# Designing a minibinder against a DUF1801 protein

The target is a DUF1801 domain-containing protein from Boseongicola sp.

Target sequence: MVKYTAETPQAYLSELDEDWRKERLLAIRAIIQDTVPELSEGIAYGMLGFERDGSVFCHLNAQRAFVGLYLGDVARLDPDGELTSDLNVGKGCIRVRKSDDLDVLRTLIELKADLPDDTGGC

Starting binder: EKLSKSEKKELAKEFAKELQELLKLIKNDYSEFGVEILYNYFYDAVEVLKEDDEDYEDIEEEVETFFEKFLEAVKNGELSEAVKEFIKFLSAYI

The two are predicted to dock like this:
Amino acid sequence: MVKYTAETPQAYLSELDEDWRKERLLAIRAIIQDTVPELSEGIAYGMLGFERDGSVFCHLNAQRAFVGLYLGDVARLDPDGELTSDLNVGKGCIRVRKSDDLDVLRTLIELKADLPDDTGGC
Amino acid sequence: EKLSKSEKKELAKEFAKELQELLKLIKNDYSEFGVEILYNYFYDAVEVLKEDDEDYEDIEEEVETFFEKFLEAVKNGELSEAVKEFIKFLSAYI
């Protein structure tokens, strides 16, 4: 079940089903926070949202079939498609599945952190 | 492991209800991110009901074809009609 009603990150995390999606979401959340510790975590559009200096950095949520990491235009971070060749790249997001390798996500997050902040987050 | 037809019907009802809540959260903000949220929601629904996760390029094509029509209806304020068309679209996967 996908819920869009949580008003805080703590509520969002507590309401997740205890399955592979929560495990993956928590792992990706840890990568985000470890890689860019200055980010402020909150809720936007019923999702975890991460901001730096008032600009959206990324969003993260669990769907039924995947965990969505919204980094904005992925082609900006991986113009050759080489980093994400084994990942499911959706519209403005990476659709992380049960068995996907998360190491590439850290690289992408680092690349985004080095870009100028923009007004169009994921 | 495979979903029954009855389970797919129940999921489709849940998707329709969730879509209505998501449309309320977006509140006519059909900027790039709002559109991305809706699009990936459609992708999720098709992937779940189709149960064929081996060829996601086919899922993208199917979603893209319908999504443009859906988004036009939503931008015109025809939310009830847009949700009805979404339910009809999902019925092809049940």

All structures here are computer models, and every effect on binding is predicted from them, not measured.

## 1. Position 43

Problem: Binder Tyr43, on helix 2, rests against target Arg95 and hydrogen-bonds to target Asn88. What follows from mutating tyrosine 43 to phenylalanine?

Solution: The mutation is predicted to be tolerated, without gain, so the starting design remains the baseline. The ring still meets Arg95, and the lost hydrogen bond seems dispensable in this setting.

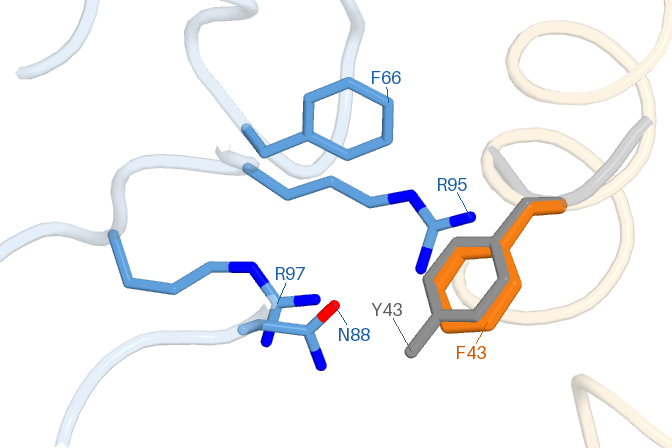
Tyrosine 43 to phenylalanine near target Asn88 and Arg95, with the old side chain gray, the new one orange and target residues blue. The close-ups each come from a single predicted structure, whose polar contacts are dashed; the text goes by what most predictions agree on, which may be fewer bonds.

## 2. Position 33

Problem: On helix 2, Phe33 lies against target Tyr45, His59, Tyr70 and Cys122. How does phenylalanine 33 to leucine fare?

Solution: It is computed to be neutral, and the baseline stays. Leucine loses Cys122 but keeps the other partners, while binder Ile37 reaches Tyr70. A nonaromatic hydrophobe apparently serves this patch too.

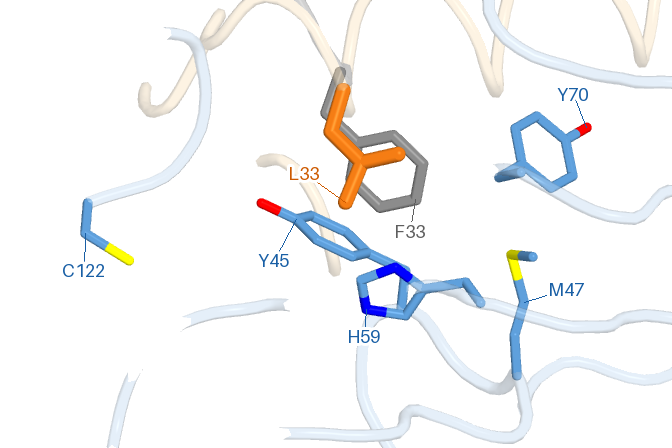
Phenylalanine 33 to leucine, with target Tyr45, His59, Tyr70 and Cys122.

## 3. Position 47

Problem: Glu47, also on helix 2, touches target Ala65 and forms a salt bridge with target Arg97. What does glutamate 47 to glutamine do?

Solution: Little change is expected, and the candidate is set aside. Glutamine keeps the Ala65 contact without the salt bridge, suggesting that the charge pair contributes little.

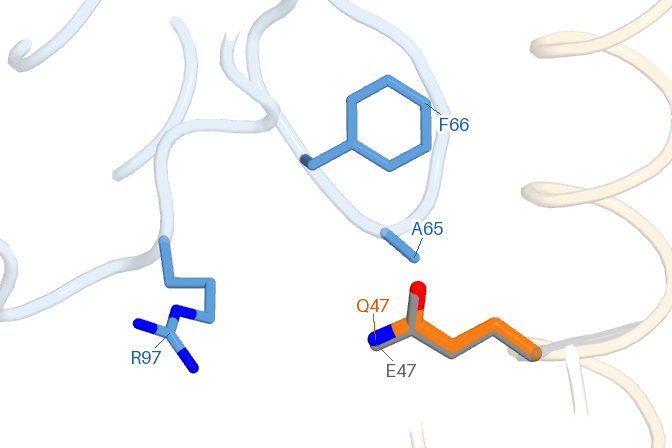
Glutamate 47 to glutamine, with target Ala65 and Arg97.

## 4. Position 47

Problem: Take the same glutamate, beside target Ala65 and Arg97. What about glutamate 47 to arginine?

Solution: Charge reversal is predicted to be tolerated, leaving the baseline unchanged. Arginine also touches only Ala65, probably through the carbon stem that all three side chains share.

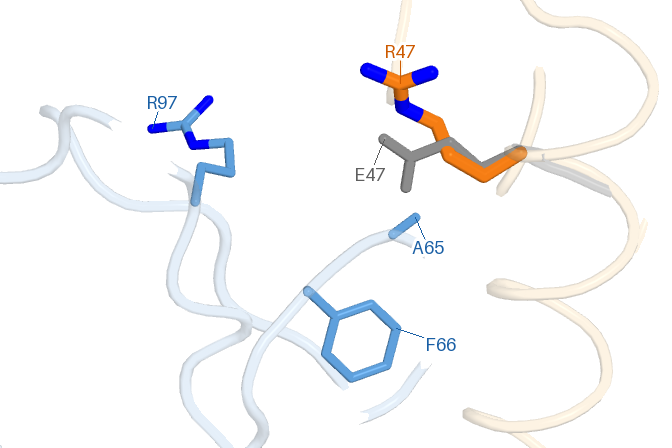
Glutamate 47 to arginine, with target Ala65 and Arg97.

## 5. Positions 43 and 60

Problem: Tyr43 contacts target Asn88 and Arg95, and Glu60 on helix 3 pairs with that arginine. What if we combine tyrosine 43 to aspartate with glutamate 60 to tyrosine?

Solution: The pair is expected to hurt badly and is dropped. Asp43 forms a salt bridge with Arg95 but loses Asn88, and Tyr60 finds no lasting partner. The new bridge may be poor compensation for a ring, though either mutation could be responsible.

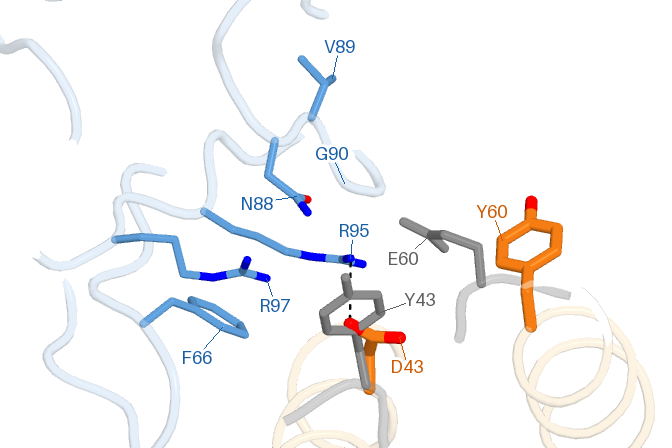
Tyrosine 43 to aspartate and glutamate 60 to tyrosine, with target Asn88, Arg95 and Arg97.

## 6. Positions 39 and 40

Problem: On helix 2, Tyr39 leans on target Lys91. Asn40 touches target Tyr70 and hydrogen-bonds to target Arg95 and the Lys91 backbone. What comes of tyrosine 39 to isoleucine plus asparagine 40 to arginine?

Solution: This candidate is computed to be highly unfavorable and is discarded. It has no reliable modelled placement, so new contacts cannot be read. A long cation beside Arg95 is one plausible but untested cause.

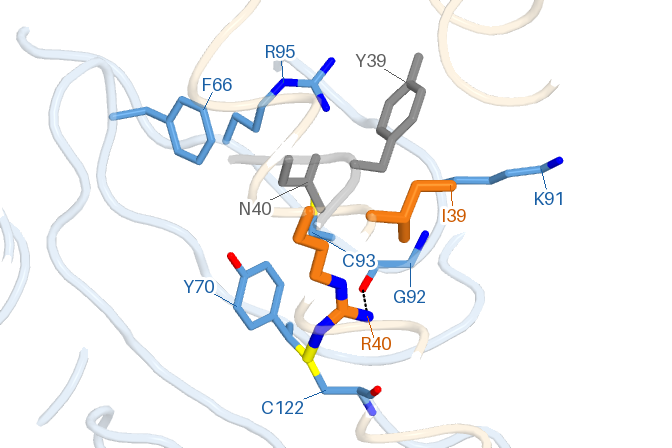
Tyrosine 39 to isoleucine and asparagine 40 to arginine, with target Tyr70, Lys91 and Arg95.

## 7. Positions 41 and 56

Problem: Tyr41 on helix 2 touches target Tyr4, and Tyr56 on helix 3 touches target Asn88. How do tyrosine 41 to histidine and tyrosine 56 to phenylalanine fare together?

Solution: They are predicted to be advantageous and enter the baseline. His41 hydrogen-bonds to Tyr4, while Phe56 keeps Asn88 and adds target Arg97. Helix 2 also trades its contacts with target Lys91 for new ones at Phe66, Tyr70 and the Gly92 backbone. The histidine's polar ring may help, but this candidate cannot apportion credit.

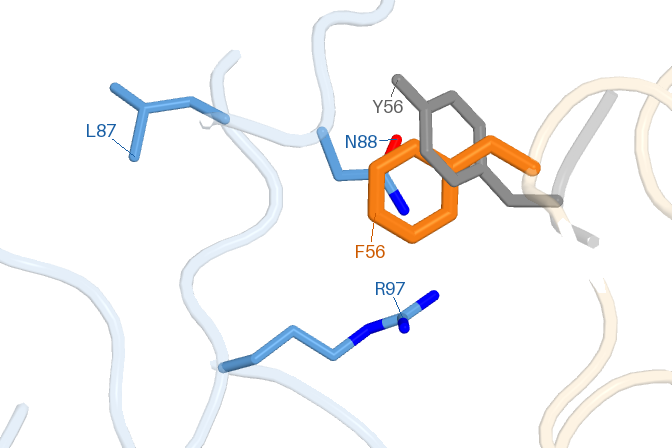
Tyrosine 56 to phenylalanine, with target Leu87, Asn88 and Arg97.

## 8. Positions 11 and 33

Problem: Leu11 on helix 1 touches target Arg64, and Phe33 covers the patch around target Tyr45 and Tyr70. What of leucine 11 to phenylalanine with phenylalanine 33 to leucine?

Solution: The combination is computed to be neutral and is not kept. Both residues retain their predecessors' partners. Binder Phe15 leaves Arg64 while new contacts appear elsewhere, including a hydrogen bond from binder Ser31 to Tyr45. Both sites seem to accept another hydrophobe.

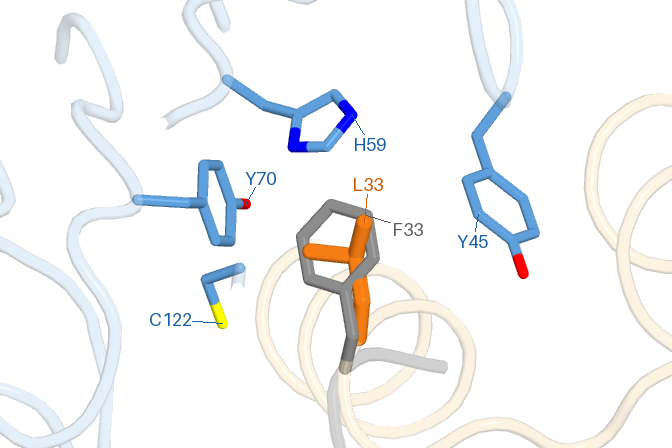
Phenylalanine 33 to leucine, with target Tyr45, His59, Tyr70 and Cys122.

## 9. Position 57

Problem: Glu57 on helix 3 has no persistent target contact. Does glutamate 57 to asparagine matter?

Solution: It is expected to make little difference, and the baseline holds. Asparagine likewise has no partner, consistent with a position outside the interface.

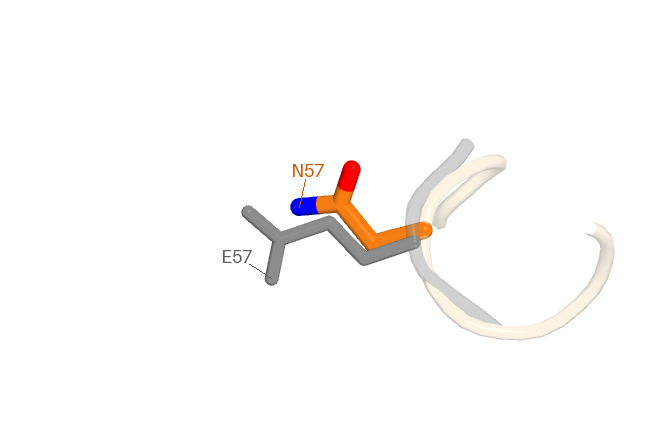
Glutamate 57 to asparagine, with no target residue near enough to draw.

## 10. Positions 22 and 56

Problem: Leu22 on helix 1 rests on target Tyr4, and Phe56 on target Asn88 and Arg97. What happens with leucine 22 to proline and phenylalanine 56 to valine?

Solution: The pair is predicted to be damaging and is rejected. Pro22 still touches Tyr4, but Val56 loses its partners, and binder Leu11 and Val48 leave target Arg64. Proline may distort the helix, valine may be too short, or both.

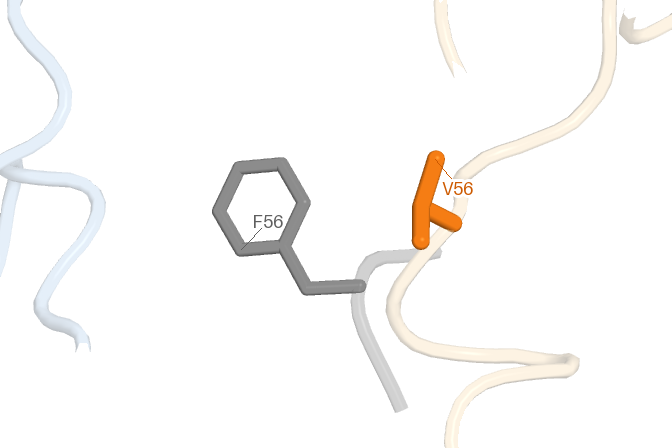
Phenylalanine 56 to valine, with the old binder overlaid on the new pose and no target residue near enough to draw.

## 11. Position 17

Problem: Lys17 on helix 1 makes no sustained contact with the target. What would you expect from lysine 17 to arginine?

Solution: The mutation is expected to help and joins the baseline. Arg17 has no steady partner either. Binder Tyr43 gains target Phe66, while several contacts lapse, including the bridge from binder Glu60 to target Arg95. The contacts do not explain the gain.

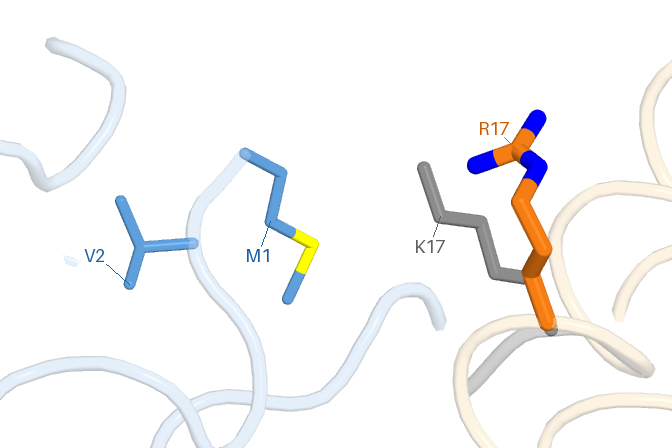
Lysine 17 to arginine, with target Met1 and Val2.

## 12. Position 40

Problem: Asn40 now touches target Phe66 and Tyr70 and hydrogen-bonds to Tyr70 and Arg95. How does asparagine 40 to phenylalanine fare?

Solution: It is computed to be strongly unfavorable, so asparagine stays. The ring meets target Tyr70, Cys93 and Arg95 but loses Phe66 and cannot make the hydrogen bonds. This site probably needs a compact polar group.

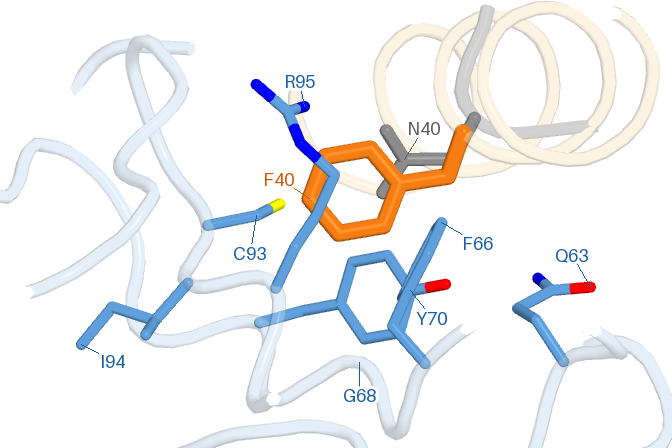
Asparagine 40 to phenylalanine, with target Phe66, Tyr70, Cys93 and Arg95.

## 13. Positions 22 and 48

Problem: Leu22 touches target Tyr4, and Val48 on helix 2 touches target Arg64. What results from leucine 22 to phenylalanine with valine 48 to asparagine?

Solution: This candidate is predicted to be severely damaging and is dropped. Phe22 keeps Tyr4 and adds target Tyr45, but Asn48 only grazes Arg64 and Ala65. Weaker nonpolar contact at 48 or crowding at 22 could be responsible.

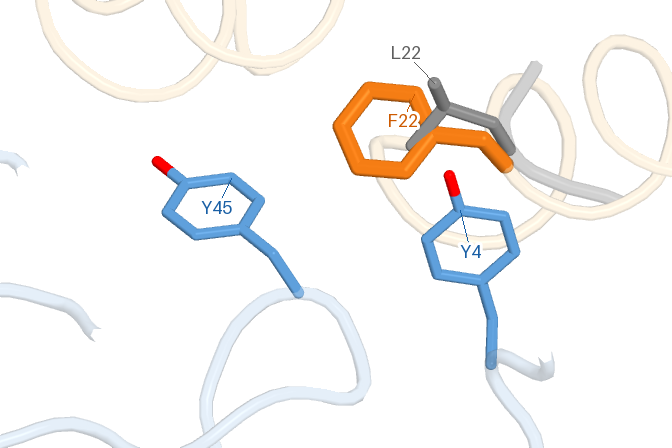
Leucine 22 to phenylalanine, with target Tyr4 and Tyr45.

## 14. Position 40

Problem: Asn40 sits against target Phe66 and hydrogen-bonds to target Tyr70 and Arg95. What about asparagine 40 to tyrosine?

Solution: Tyrosine is expected to hurt and is not adopted. It contacts target Tyr70, Cys93 and Arg95 and hydrogen-bonds to the Lys91 backbone, but loses Phe66 and the original hydrogen bonds. The new bond may explain why it costs less than phenylalanine.

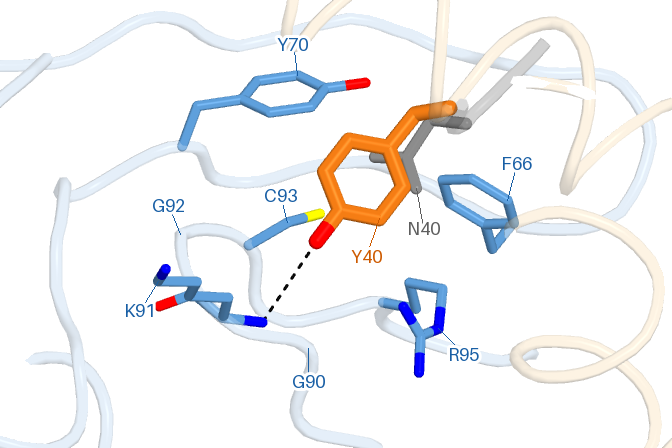
Asparagine 40 to tyrosine, with target Tyr70, Lys91, Cys93 and Arg95.

## 15. Positions 14 and 40

Problem: Glu14 on helix 1 forms a salt bridge with target Arg64, while Asn40 bonds to target Tyr70 and Arg95. What follows from glutamate 14 to arginine plus asparagine 40 to alanine?

Solution: The result is computed to be unfavorable, and the baseline stands. Arg14 only brushes target Met1 and Arg64. Ala40 touches target Phe66 and Tyr70 without hydrogen bonding. Each site loses polar interactions, and either loss could matter.

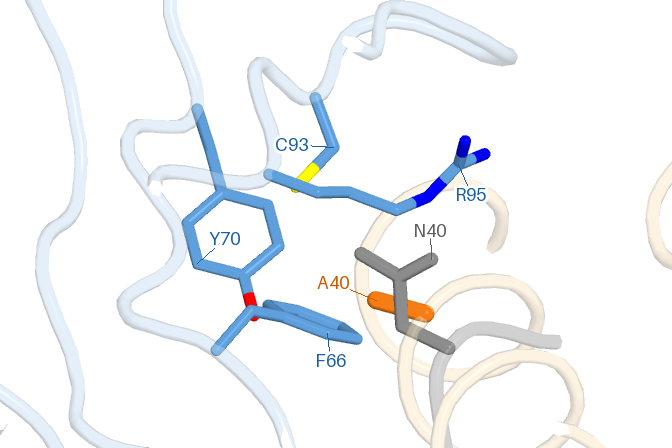
Asparagine 40 to alanine, with target Phe66, Tyr70 and Arg95.

## 16. Position 41

Problem: His41 rests on target Tyr4 and now hydrogen-bonds to both target Lys3 and Tyr4. What does histidine 41 to tyrosine, restoring the original residue, do?

Solution: The reversion is predicted to be damaging, so histidine remains. Tyrosine touches Tyr4 but makes neither hydrogen bond. This isolates a benefit of His41 in the present baseline, probably from its ring nitrogens.

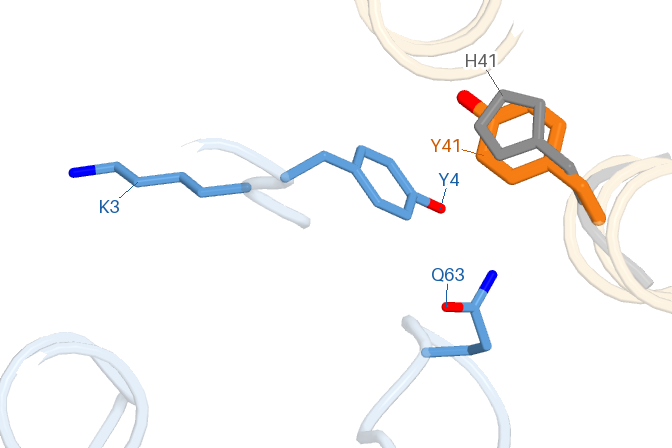
Histidine 41 to tyrosine, with target Lys3, Tyr4 and Gln63.

## 17. Position 48

Problem: Val48 lies against target Arg64. How does valine 48 to tryptophan fare?

Solution: It is expected to hurt, and valine is retained. Trp48 touches Arg64 and adds target Ala65, while binder Tyr43 loses target Phe66. The bulky ring may shift how helix 2 sits.

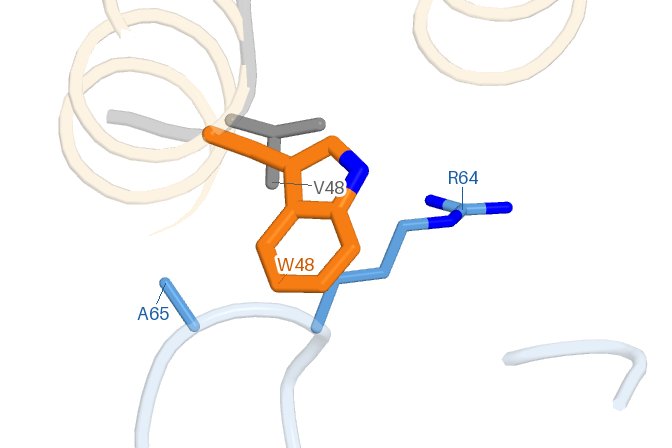
Valine 48 to tryptophan, with target Arg64 and Ala65.

## 18. Positions 22 and 40

Problem: Leu22 touches target Tyr4, and Asn40 engages target Phe66, Tyr70 and Arg95. What about leucine 22 to isoleucine with asparagine 40 to glutamine?

Solution: The pair is computed to be unfavorable and is set aside. Ile22 keeps Tyr4, but binder His41 loses it. Gln40 bonds to Arg95 and touches Tyr70 and Cys93, yet loses Phe66 and the Tyr70 hydrogen bond. The longer amide may fit poorly, though isoleucine could share the blame.

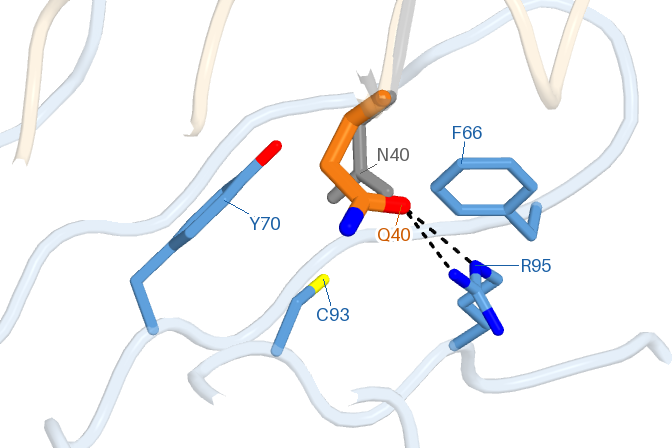
Asparagine 40 to glutamine, with target Phe66, Tyr70, Cys93 and Arg95.

## 19. Position 43

Problem: In this baseline, Tyr43 touches target Phe66 and Arg95 and hydrogen-bonds to target Asn88. What does tyrosine 43 to phenylalanine do here?

Solution: This time it is predicted to be damaging, and tyrosine stays. Phenylalanine keeps only Arg95. In candidate 1 there was no Phe66 contact to lose, so the hydroxyl may now help hold the ring against it. A neutral result need not survive changes elsewhere.

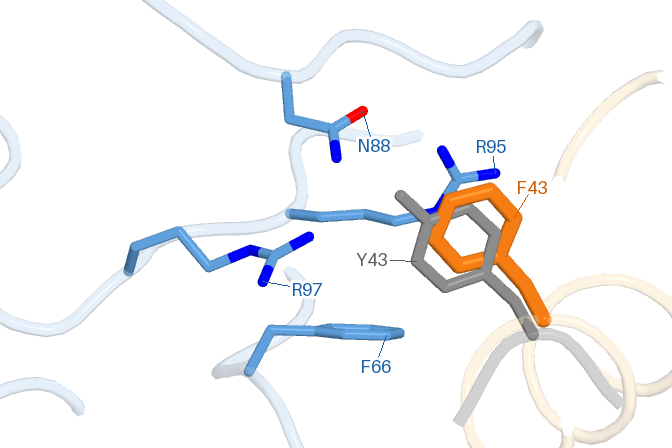
Tyrosine 43 to phenylalanine, with target Phe66, Asn88 and Arg95.

## What this target wants

The best design is candidate 11, carrying tyrosine 41 to histidine, tyrosine 56 to phenylalanine and lysine 17 to arginine. It is predicted to bind far better than the start, with a confidently modelled interface.

Final binder: EKLSKSEKKELAKEFARELQELLKLIKNDYSEFGVEILYNHFYDAVEVLKEDDEDFEDIEEEVETFFEKFLEAVKNGELSEAVKEFIKFLSAYI

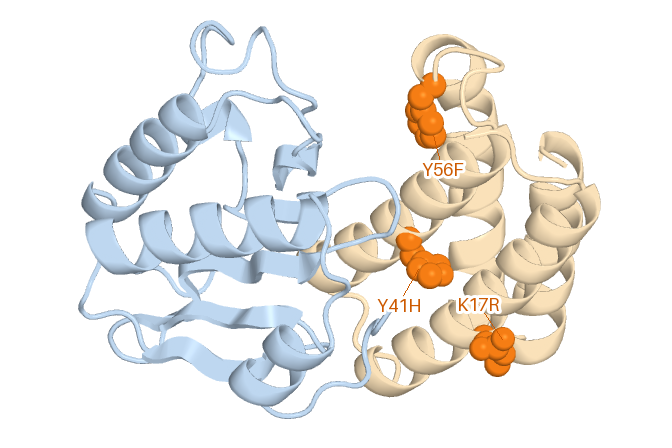
The final complex, with the target pale blue, the binder pale orange and the mutated side chains as orange spheres.

The predictions favor precisely fitted polar groups on binder helix 2: asparagine at 40 for target Tyr70 and Arg95, histidine at 41 for target Lys3 and Tyr4, and tyrosine at 43 for target Phe66, Asn88 and Arg95. Binder Asp44, never varied, pairs with Lys3 and bonds to the target backbone at Arg64 and Ala65.

Around this center, the models place binder hydrophobes Leu22, Leu25, Ile26, Phe33 and Ile37 across target Tyr4 and Tyr45, with leucine also tolerated at 33. Target Arg64 is met by acidic Glu14 and Glu18 and nonpolar Leu11, Phe15 and Val48. Binder positions 47 and 57 appear permissive. Arginine at 17 is favored for unclear reasons, and the contribution of Phe56 is never isolated.

The predictions argue against aromatic rings at 40, tryptophan at 48, and losing the hydrogen bonds at 41 or, in the final design, 43. Other substitutions at 40 and all those at 22 fare poorly too, but only as tested in pairs. Throughout, keeping well-placed interactions is a better guide than adding contacts.